Side-chain replacements in a nanobody directed at a Bacillota helix-turn-helix domain

The target is a helix-turn-helix domain from Bacillota: MIKTIRVMLISDNKQKTKLFQYANAARFAYNWALGREKENYVKGGKFISDANLRKKFTKLKKTDGYLWLNDVSNNVPKQAIKDACDSYKRFFKGIAGYPKFKSRKYAVPSFYQDNIKIQFTDTHVKVEGFAASKKKNKQKLN

The starting binder is a nanobody (VHH) of 113 residues: QVQLQESGGGLVQAGGSLRLSCAASGNTGSIYAMGWYRQAPGKEREFVAAISWLGSTKYADSVKGRFTISRDNAKNTVYLQMNSLKPEDTAVYYCASESRDYWGQGTQVTVSS

Co-folded model of the target and the binder:
Amino acid sequence: MIKTIRVMLISDNKQKTKLFQYANAARFAYNWALGREKENYVKGGKFISDANLRKKFTKLKKTDGYLWLNDVSNNVPKQAIKDACDSYKRFFKGIAGYPKFKSRKYAVPSFYQDNIKIQFTDTHVKVEGFAASKKKNKQKLN
Amino acid sequence: QVQLQESGGGLVQAGGSLRLSCAASGNTGSIYAMGWYRQAPGKEREFVAAISWLGSTKYADSVKGRFTISRDNAKNTVYLQMNSLKPEDTAVYYCASESRDYWGQGTQVTVSS
Repeated sequence: MIKTIRVMLISDNKQKTKLFQYANAARFAYNWALGREKENYVKGGKFISDANLRKKFTKLKKTDGYLWLNDVSNNVPKQAIKDACDSYKRFFKGIAGYPKFKSRKYAVPSFYQDNIKIQFTDTHVKVEGFAASKKKNKQKLN
Repeated sequence: QVQLQESGGGLVQAGGSLRLSCAASGNTGSIYAMGWYRQAPGKEREFVAAISWLGSTKYADSVKGRFTISRDNAKNTVYLQMNSLKPEDTAVYYCASESRDYWGQGTQVTVSS
């Protein structure tokens, strides 16, 4: 199996806006989930599963201040919450350091769609995936 | 580094209608939802309505069915149509980003009997 990397120009301002909105939702959901796990860990509580955090996130989306999350595919925060939980699992296993919050300043804008990692700048989008063969693709985002 | 400018406030008789506007300028690409809040004399500021960039809406129970929030993304403008106005709707109305990082200066709405 070969990891593939595709790099494409962002030629559409609507696509650019959507990409940044999705990345911001992923970063928010990741940090929110880390915050919930951190609070619980400090209190000596049990690790919270990604399934249970997703239930809490759904309730959060109904409260004031979170309407913007309705414009983003539910799979984006779902994966981000799972990633936050996995960061804590790696910490508990001694494989990684204590999980750190993602900042807008230092984190590359990114999210997952259909198990494919999407990262981007103001001008280019990078798509990382796996192929069963040596197939290379140039594909437009979306 | 977003500026929000409200307009459309004023005096109106009970049962009347008024439309508020909020124009956003500057780096608006970071604003994914905008809303209206209001503050009556001696009361805390309260949520009125919000709209997301793609048009999802939320209303306070006190205004449901009477107020309609809408937007024009080409003009970066959000509107609040206020119908069947009551004296209890008298307040300063503020436009804000949903993050509440950016606020307008407020526009007075006064509903007389």

The site comprises target residues Thr17, Phe20, Gln21 and Asn24, all helical, and a stretch in which the loop residues Thr63, Asp64 and Gly65 lie between helical Lys62 and helical Leu67, Trp68, Asn70 and Asp71. Numbering runs sequentially along each chain and follows no antibody convention. Every structure and binding outcome here is a prediction, with no measurement behind it.

In the starting design, Tyr32 of the binder's CDR1 rests against target Gln21 and Trp68 and hydrogen bonds to Asn24. CDR2 mainly meets target Leu67 and Asp71, while CDR3 reaches the segment from Asp64 to Trp68. Each variant is made from, and compared with, the best design so far, called the current lead.

The first variant carries W53N in CDR2 and is more likely to bind, by the model. Binder Trp53 lies against target Thr17 and hydrogen bonds through its backbone to Asp71. Asn53 keeps that bond and gives up the packing. No new contact explains the gain, although the bulky ring appears dispensable. This variant becomes the current lead.

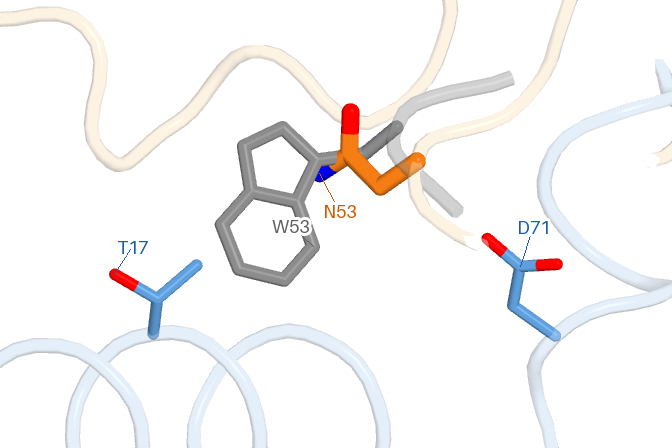
W53N beside target Thr17 and Asp71, with the old side chain in gray, the new one in orange and target residues in blue. These views use one predicted model apiece and draw its polar contacts as dashes; some don't hold up in repeat predictions, and the text doesn't count them.

Combining T57I in CDR2 with E98R in CDR3 is computed to be strongly unfavorable. In the current lead, Thr57 only grazes target Leu67, whereas Glu98 lies along Gly65, Tyr66 and Leu67 and hydrogen bonds to the target backbone at Tyr66, Leu67 and Trp68. The variant cannot be placed reliably on the target. A carboxylate accepts hydrogen bonds from backbone amides as arginine cannot, which makes E98R the likelier cause, though the two replacements are not separated.

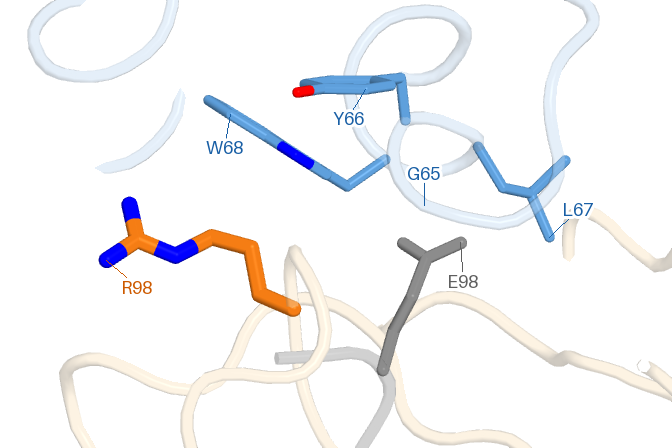
E98R with target Gly65, Tyr66, Leu67 and Trp68.

The CDR2 replacement S56N leaves the predicted likelihood of binding about the same. Both serine and asparagine sit against target Leu67, and the longer amide adds a hydrogen bond to Asp71. That bond may do little more than repay the cost of taking both groups away from water. The current lead keeps Ser56.

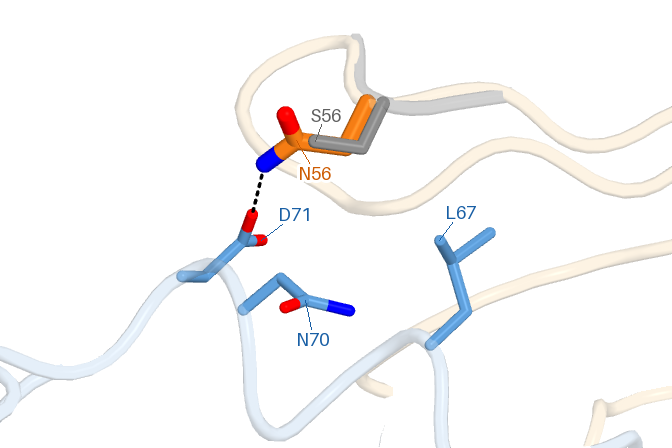
S56N with target Leu67, Asn70 and Asp71.

Pairing S56N with R100K in CDR3 is computed to be roughly neutral. Asn56 again bonds to target Asp71, and Lys100 forms a salt bridge with target Asp64, where Arg100 in the current lead has no stable contact. Added polar contacts evidently need not improve a design, and neither replacement is carried forward.

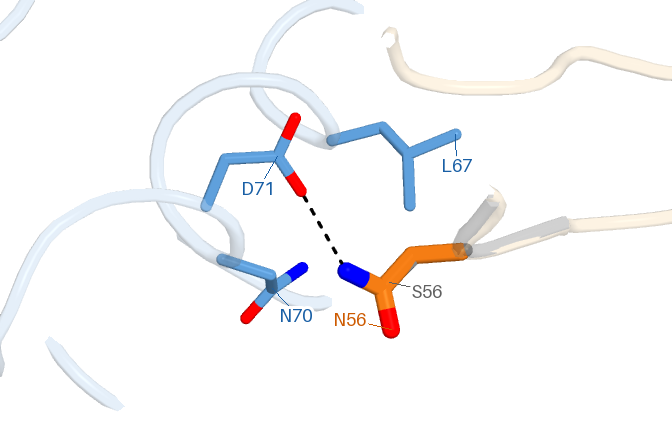
S56N in the paired variant, with target Leu67, Asn70 and Asp71.

With L54P in CDR2 and E98D in CDR3, the nanobody is much less likely to bind, by the model. Binder Leu54 touches target Asp71 and bonds to it through the backbone, while Glu98 holds the target backbone from Tyr66 to Trp68. No dependable arrangement emerges for the variant. Proline lacks an amide hydrogen to donate, and aspartate keeps the charge of glutamate with a shorter reach, so either could be responsible. Both are discarded.

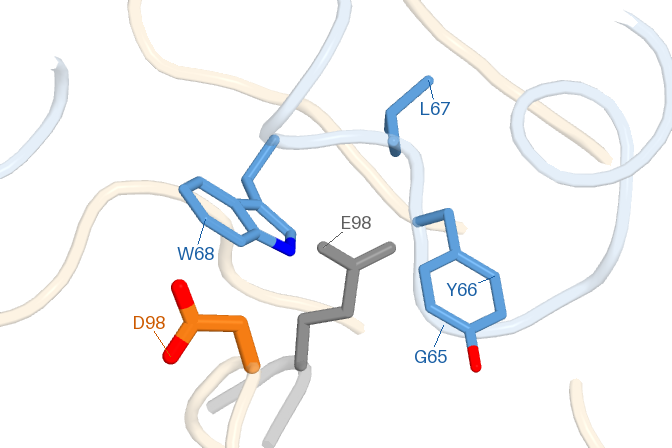
E98D laid onto the earlier design's pose, with target Gly65, Tyr66, Leu67 and Trp68.

The next variant joins G29N in CDR1 to K58L in CDR2 and is computed to be favorable. Binder position 29 merely brushes target Thr17 before and after. Lys58 in the current lead bonds to the backbone of target Lys62 and forms a salt bridge with Asp64, whereas Leu58 nestles against Lys62, Thr63 and Leu67. The binder's framework also joins in, as Tyr37 and Phe47 pack against target Asp64 and Tyr37 hydrogen bonds to it. A compact nonpolar side chain may let this loop settle closer to the nanobody, although a contribution from Asn29 cannot be excluded. Both replacements enter the current lead.

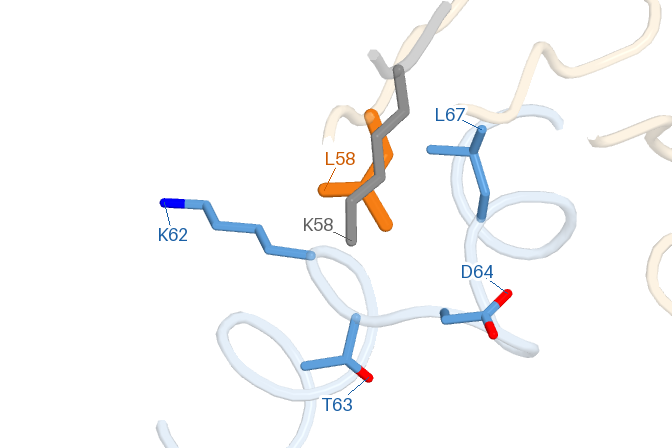
K58L with target Lys62, Thr63, Asp64 and Leu67.

A33G, in CDR1, makes binding far less likely in the model. The methyl group of binder Ala33 rests on target Trp68, and without it the position of the nanobody becomes uncertain. Glycine probably costs both this small hydrophobic contact and some backbone rigidity. Ala33 stays.

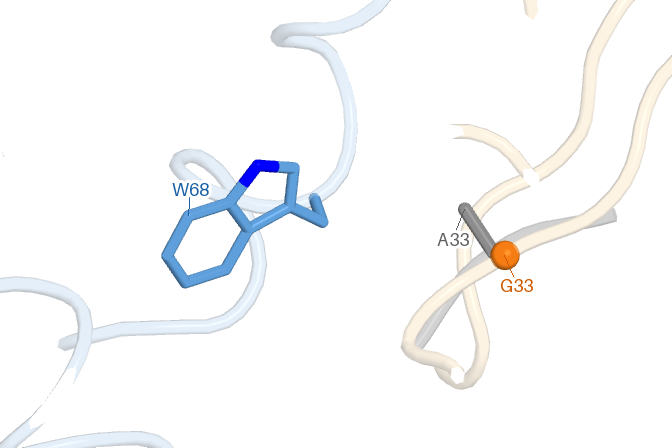
A33G with target Trp68.

Two CDR2 replacements, A50I and L58F, are together computed to be very unfavorable. Binder Ala50 lies just within reach of target Leu67, and Leu58 fits against Lys62, Thr63 and that same leucine. The variant yields no trustworthy complex. Enlarging two side chains near one target residue could crowd the interface, and the current lead is retained.

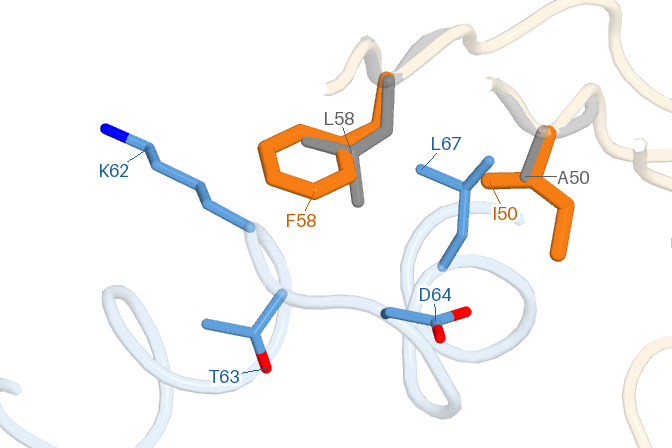
L58F and A50I laid onto the earlier design's pose, with target Lys62, Thr63, Asp64 and Leu67.

A variant with Y32G in CDR1 and the reversion L58K is much less likely to bind, by the model. Binder Tyr32 packs against target Gln21 and Trp68 and hydrogen bonds to Asn24 and the Gln21 backbone, while glycine only skims Gln21, Trp68 and Asp71. Lys58 regains its salt bridge with target Asp64, but the leucine's packing disappears, as do the contacts of binder Tyr37 and Phe47. This supports a link between Leu58 and the framework contacts without showing how the penalty is divided. Neither replacement is kept.

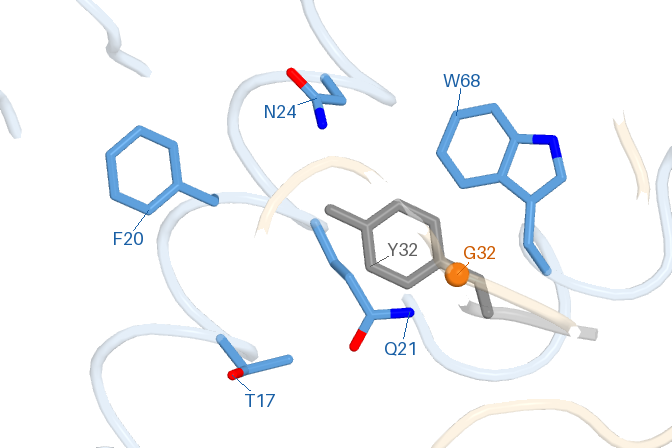
Y32G with target Thr17, Phe20, Gln21, Asn24 and Trp68.

On its own, Y32D is computed to be strongly unfavorable. Asp32 still touches target Trp68, but it loses the tyrosine's contacts with Gln21 and Asn24, and neighboring binder Ala33 no longer packs against Trp68. The position seems to need a long aromatic side chain with a polar tip to span the two parts of the site. Tyr32 remains in the current lead.

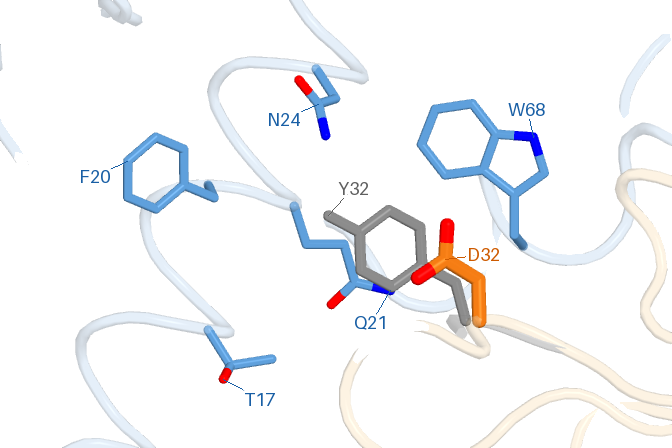
Y32D with target Thr17, Phe20, Gln21, Asn24 and Trp68.

Introducing A50S and S52D into CDR2 leaves the nanobody far less likely to bind, by the model. In the current lead, Ala50 grazes target Leu67, and Ser52 lies against Leu67 while hydrogen bonding to Asp71. The variant's contacts cannot be assigned with confidence. Repulsion between the new aspartate and target Asp71 is a plausible cause, though a hydroxyl at position 50 may also suit the nearby leucine poorly. The pair is dropped.

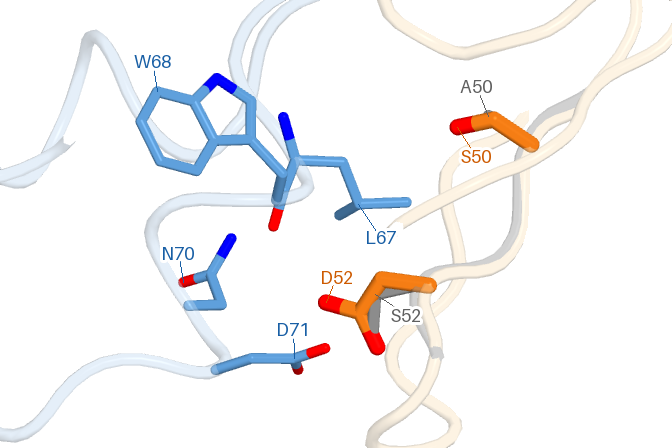
S52D and A50S laid onto the earlier design's pose, with target Leu67, Trp68, Asn70 and Asp71.

A50Q with L54I, also in CDR2, is computed to be highly unfavorable. The light contact of binder Ala50 with target Leu67 and the hold of Leu54 on Asp71 give way to an uncertain placement. Glutamine may be too large for position 50, or the branch close to the backbone in isoleucine may disturb the loop at Asp71. The current lead stands.

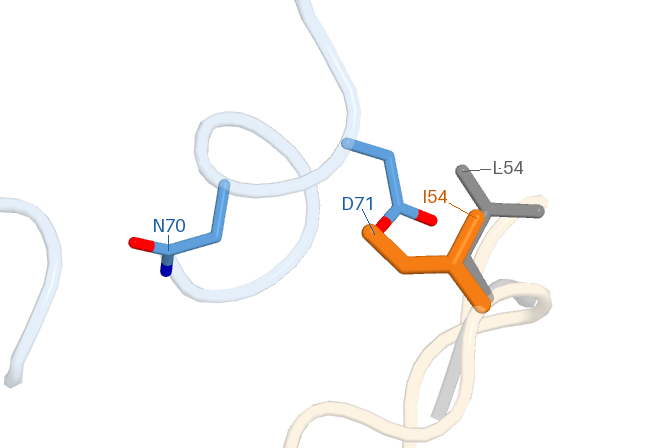
L54I laid onto the earlier design's pose, with target Asn70 and Asp71.

When N29I in CDR1 accompanies L58Y in CDR2, predicted binding becomes much less likely. Binder Asn29 scarcely meets target Thr17, whereas Leu58 is seated against Lys62, Thr63 and Leu67. The model finds no convincing fit for the variant. The more closely packed position is the stronger suspect, since a tyrosine ring may not fit there, but this pairing cannot establish that. Neither replacement is adopted.

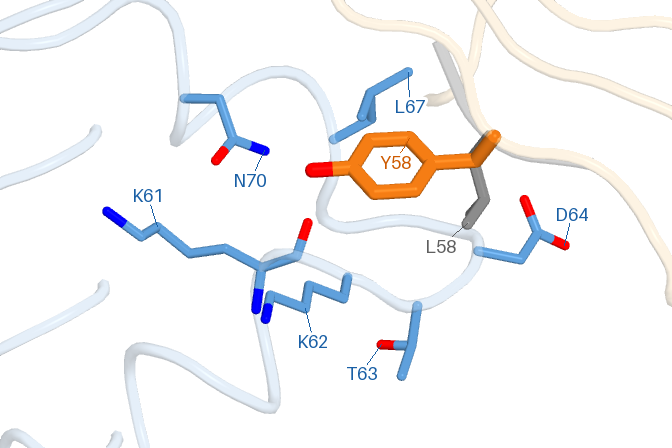
L58Y laid onto the earlier design's pose, with target residues including Lys62, Thr63, Asp64 and Leu67.

The combination of L54Y in CDR2 and E98T in CDR3 is computed to be strongly unfavorable. Binder Leu54 contacts target Asp71, and Glu98 in the current lead bonds to the target backbone from Gly65 through Trp68, despite the like charge of Asp64 nearby. The variant has no well-defined binding position. Threonine probably lacks the reach and charge to reproduce those bonds, and tyrosine may add a penalty of its own. Leu54 and Glu98 are retained.

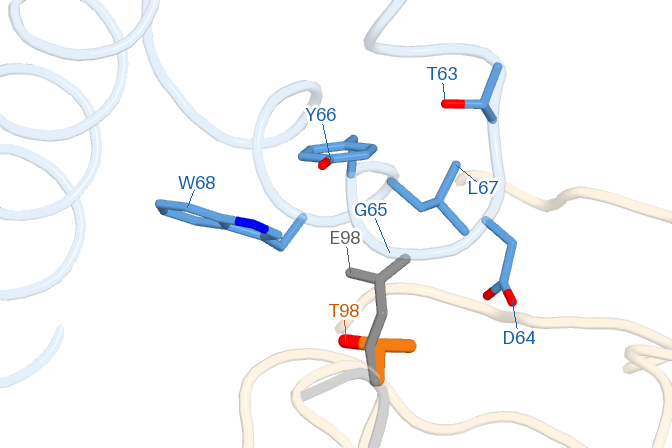
E98T laid onto the earlier design's pose, with target Thr63 through Trp68.

L58F alone makes the nanobody far less likely to bind, by the model. Leucine's packing against target Lys62, Thr63 and Leu67 is succeeded by no reliable interface. Phenylalanine is thus sufficient for a large loss without A50I. Because both side chains are hydrophobic, size and shape appear to matter here, and the current lead keeps Leu58.

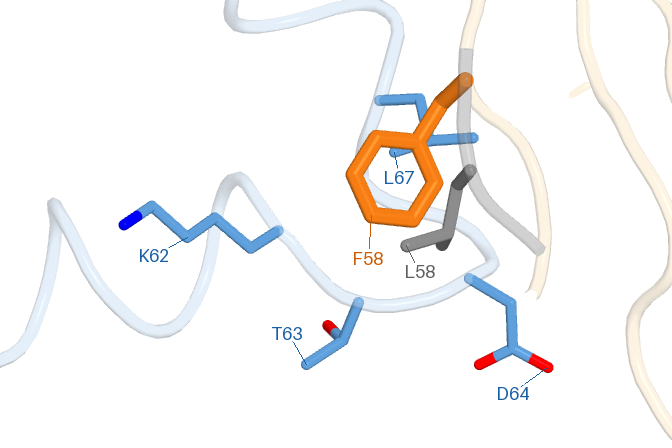
L58F with target Lys62, Thr63, Asp64 and Leu67.

The adjacent CDR3 replacements R100K and D101R are computed to be favorable. Arg100 in the current lead forms a salt bridge with target Asp64, and Lys100 preserves it. Position 101 has no lasting target contact with either side chain, and binder Tyr32 loses its bond to the backbone of target Gln21. These contacts do not explain the gain. A more positive CDR3 might suit the acidic Asp64, or the loop's shape might shift, but neither replacement can be credited alone. Both are carried forward.

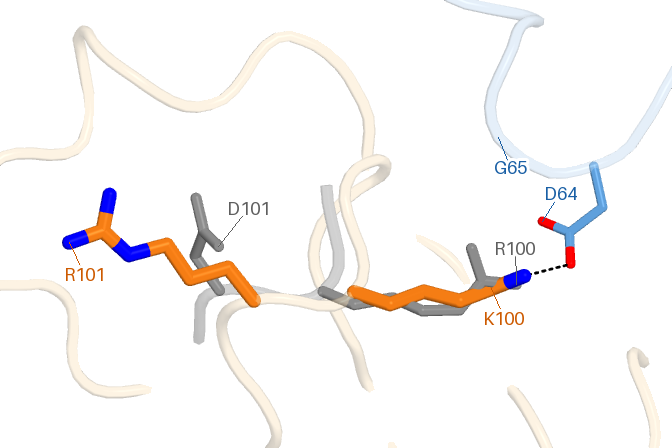
R100K and D101R with target Asp64 and Gly65.

The best design overall carries G29N, W53N, K58L, R100K and D101R. By the model, it is much more likely to bind than the starting nanobody, and its interface is predicted with confidence.

Its sequence is: QVQLQESGGGLVQAGGSLRLSCAASGNTNSIYAMGWYRQAPGKEREFVAAISNLGSTLYADSVKGRFTISRDNAKNTVYLQMNSLKPEDTAVYYCASESKRYWGQGTQVTVSS

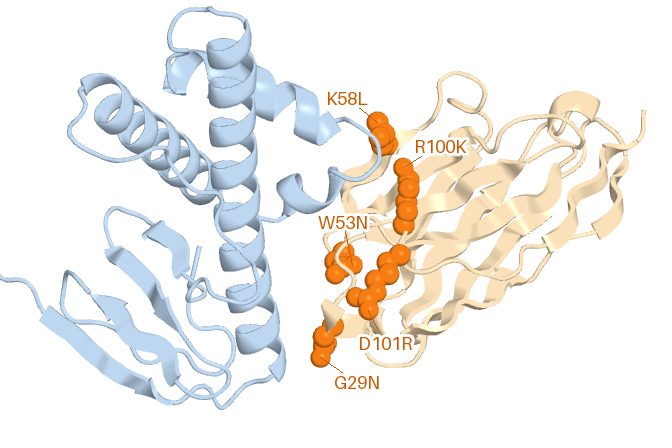
The whole final complex, with the target in pale blue, the binder in pale orange and the side chains that differ from the start as orange spheres.

The predictions favor a binder that covers target Leu67 and Trp68 with closely fitted side chains and supplies polar partners for Asp64 and Asp71. The clearest preferences, each supported by a single replacement, are tyrosine at binder position 32 to span target Gln21, Asn24 and Trp68, alanine at 33 against Trp68, and leucine at 58 against Lys62, Thr63 and Leu67. Target Asp71 is met by binder Ser52 and the backbone of residues 53 and 54, with asparagine preferred to tryptophan at 53. Target Asp64 is met by framework Tyr37 and Phe47 and a positive side chain at 100.

On the less direct evidence of paired replacements, the predictions also favor keeping binder Ala50, Ser52, Leu54 and Glu98, although in the final complex Glu98 packs against target Trp68 without its earlier backbone bonds. They weigh against shrinking positions 32 or 33, placing an aromatic ring at 58 and, more tentatively, enlarging position 50 or setting a negative charge beside target Asp71. An extra hydrogen bond or salt bridge is not in itself a reason to expect better binding.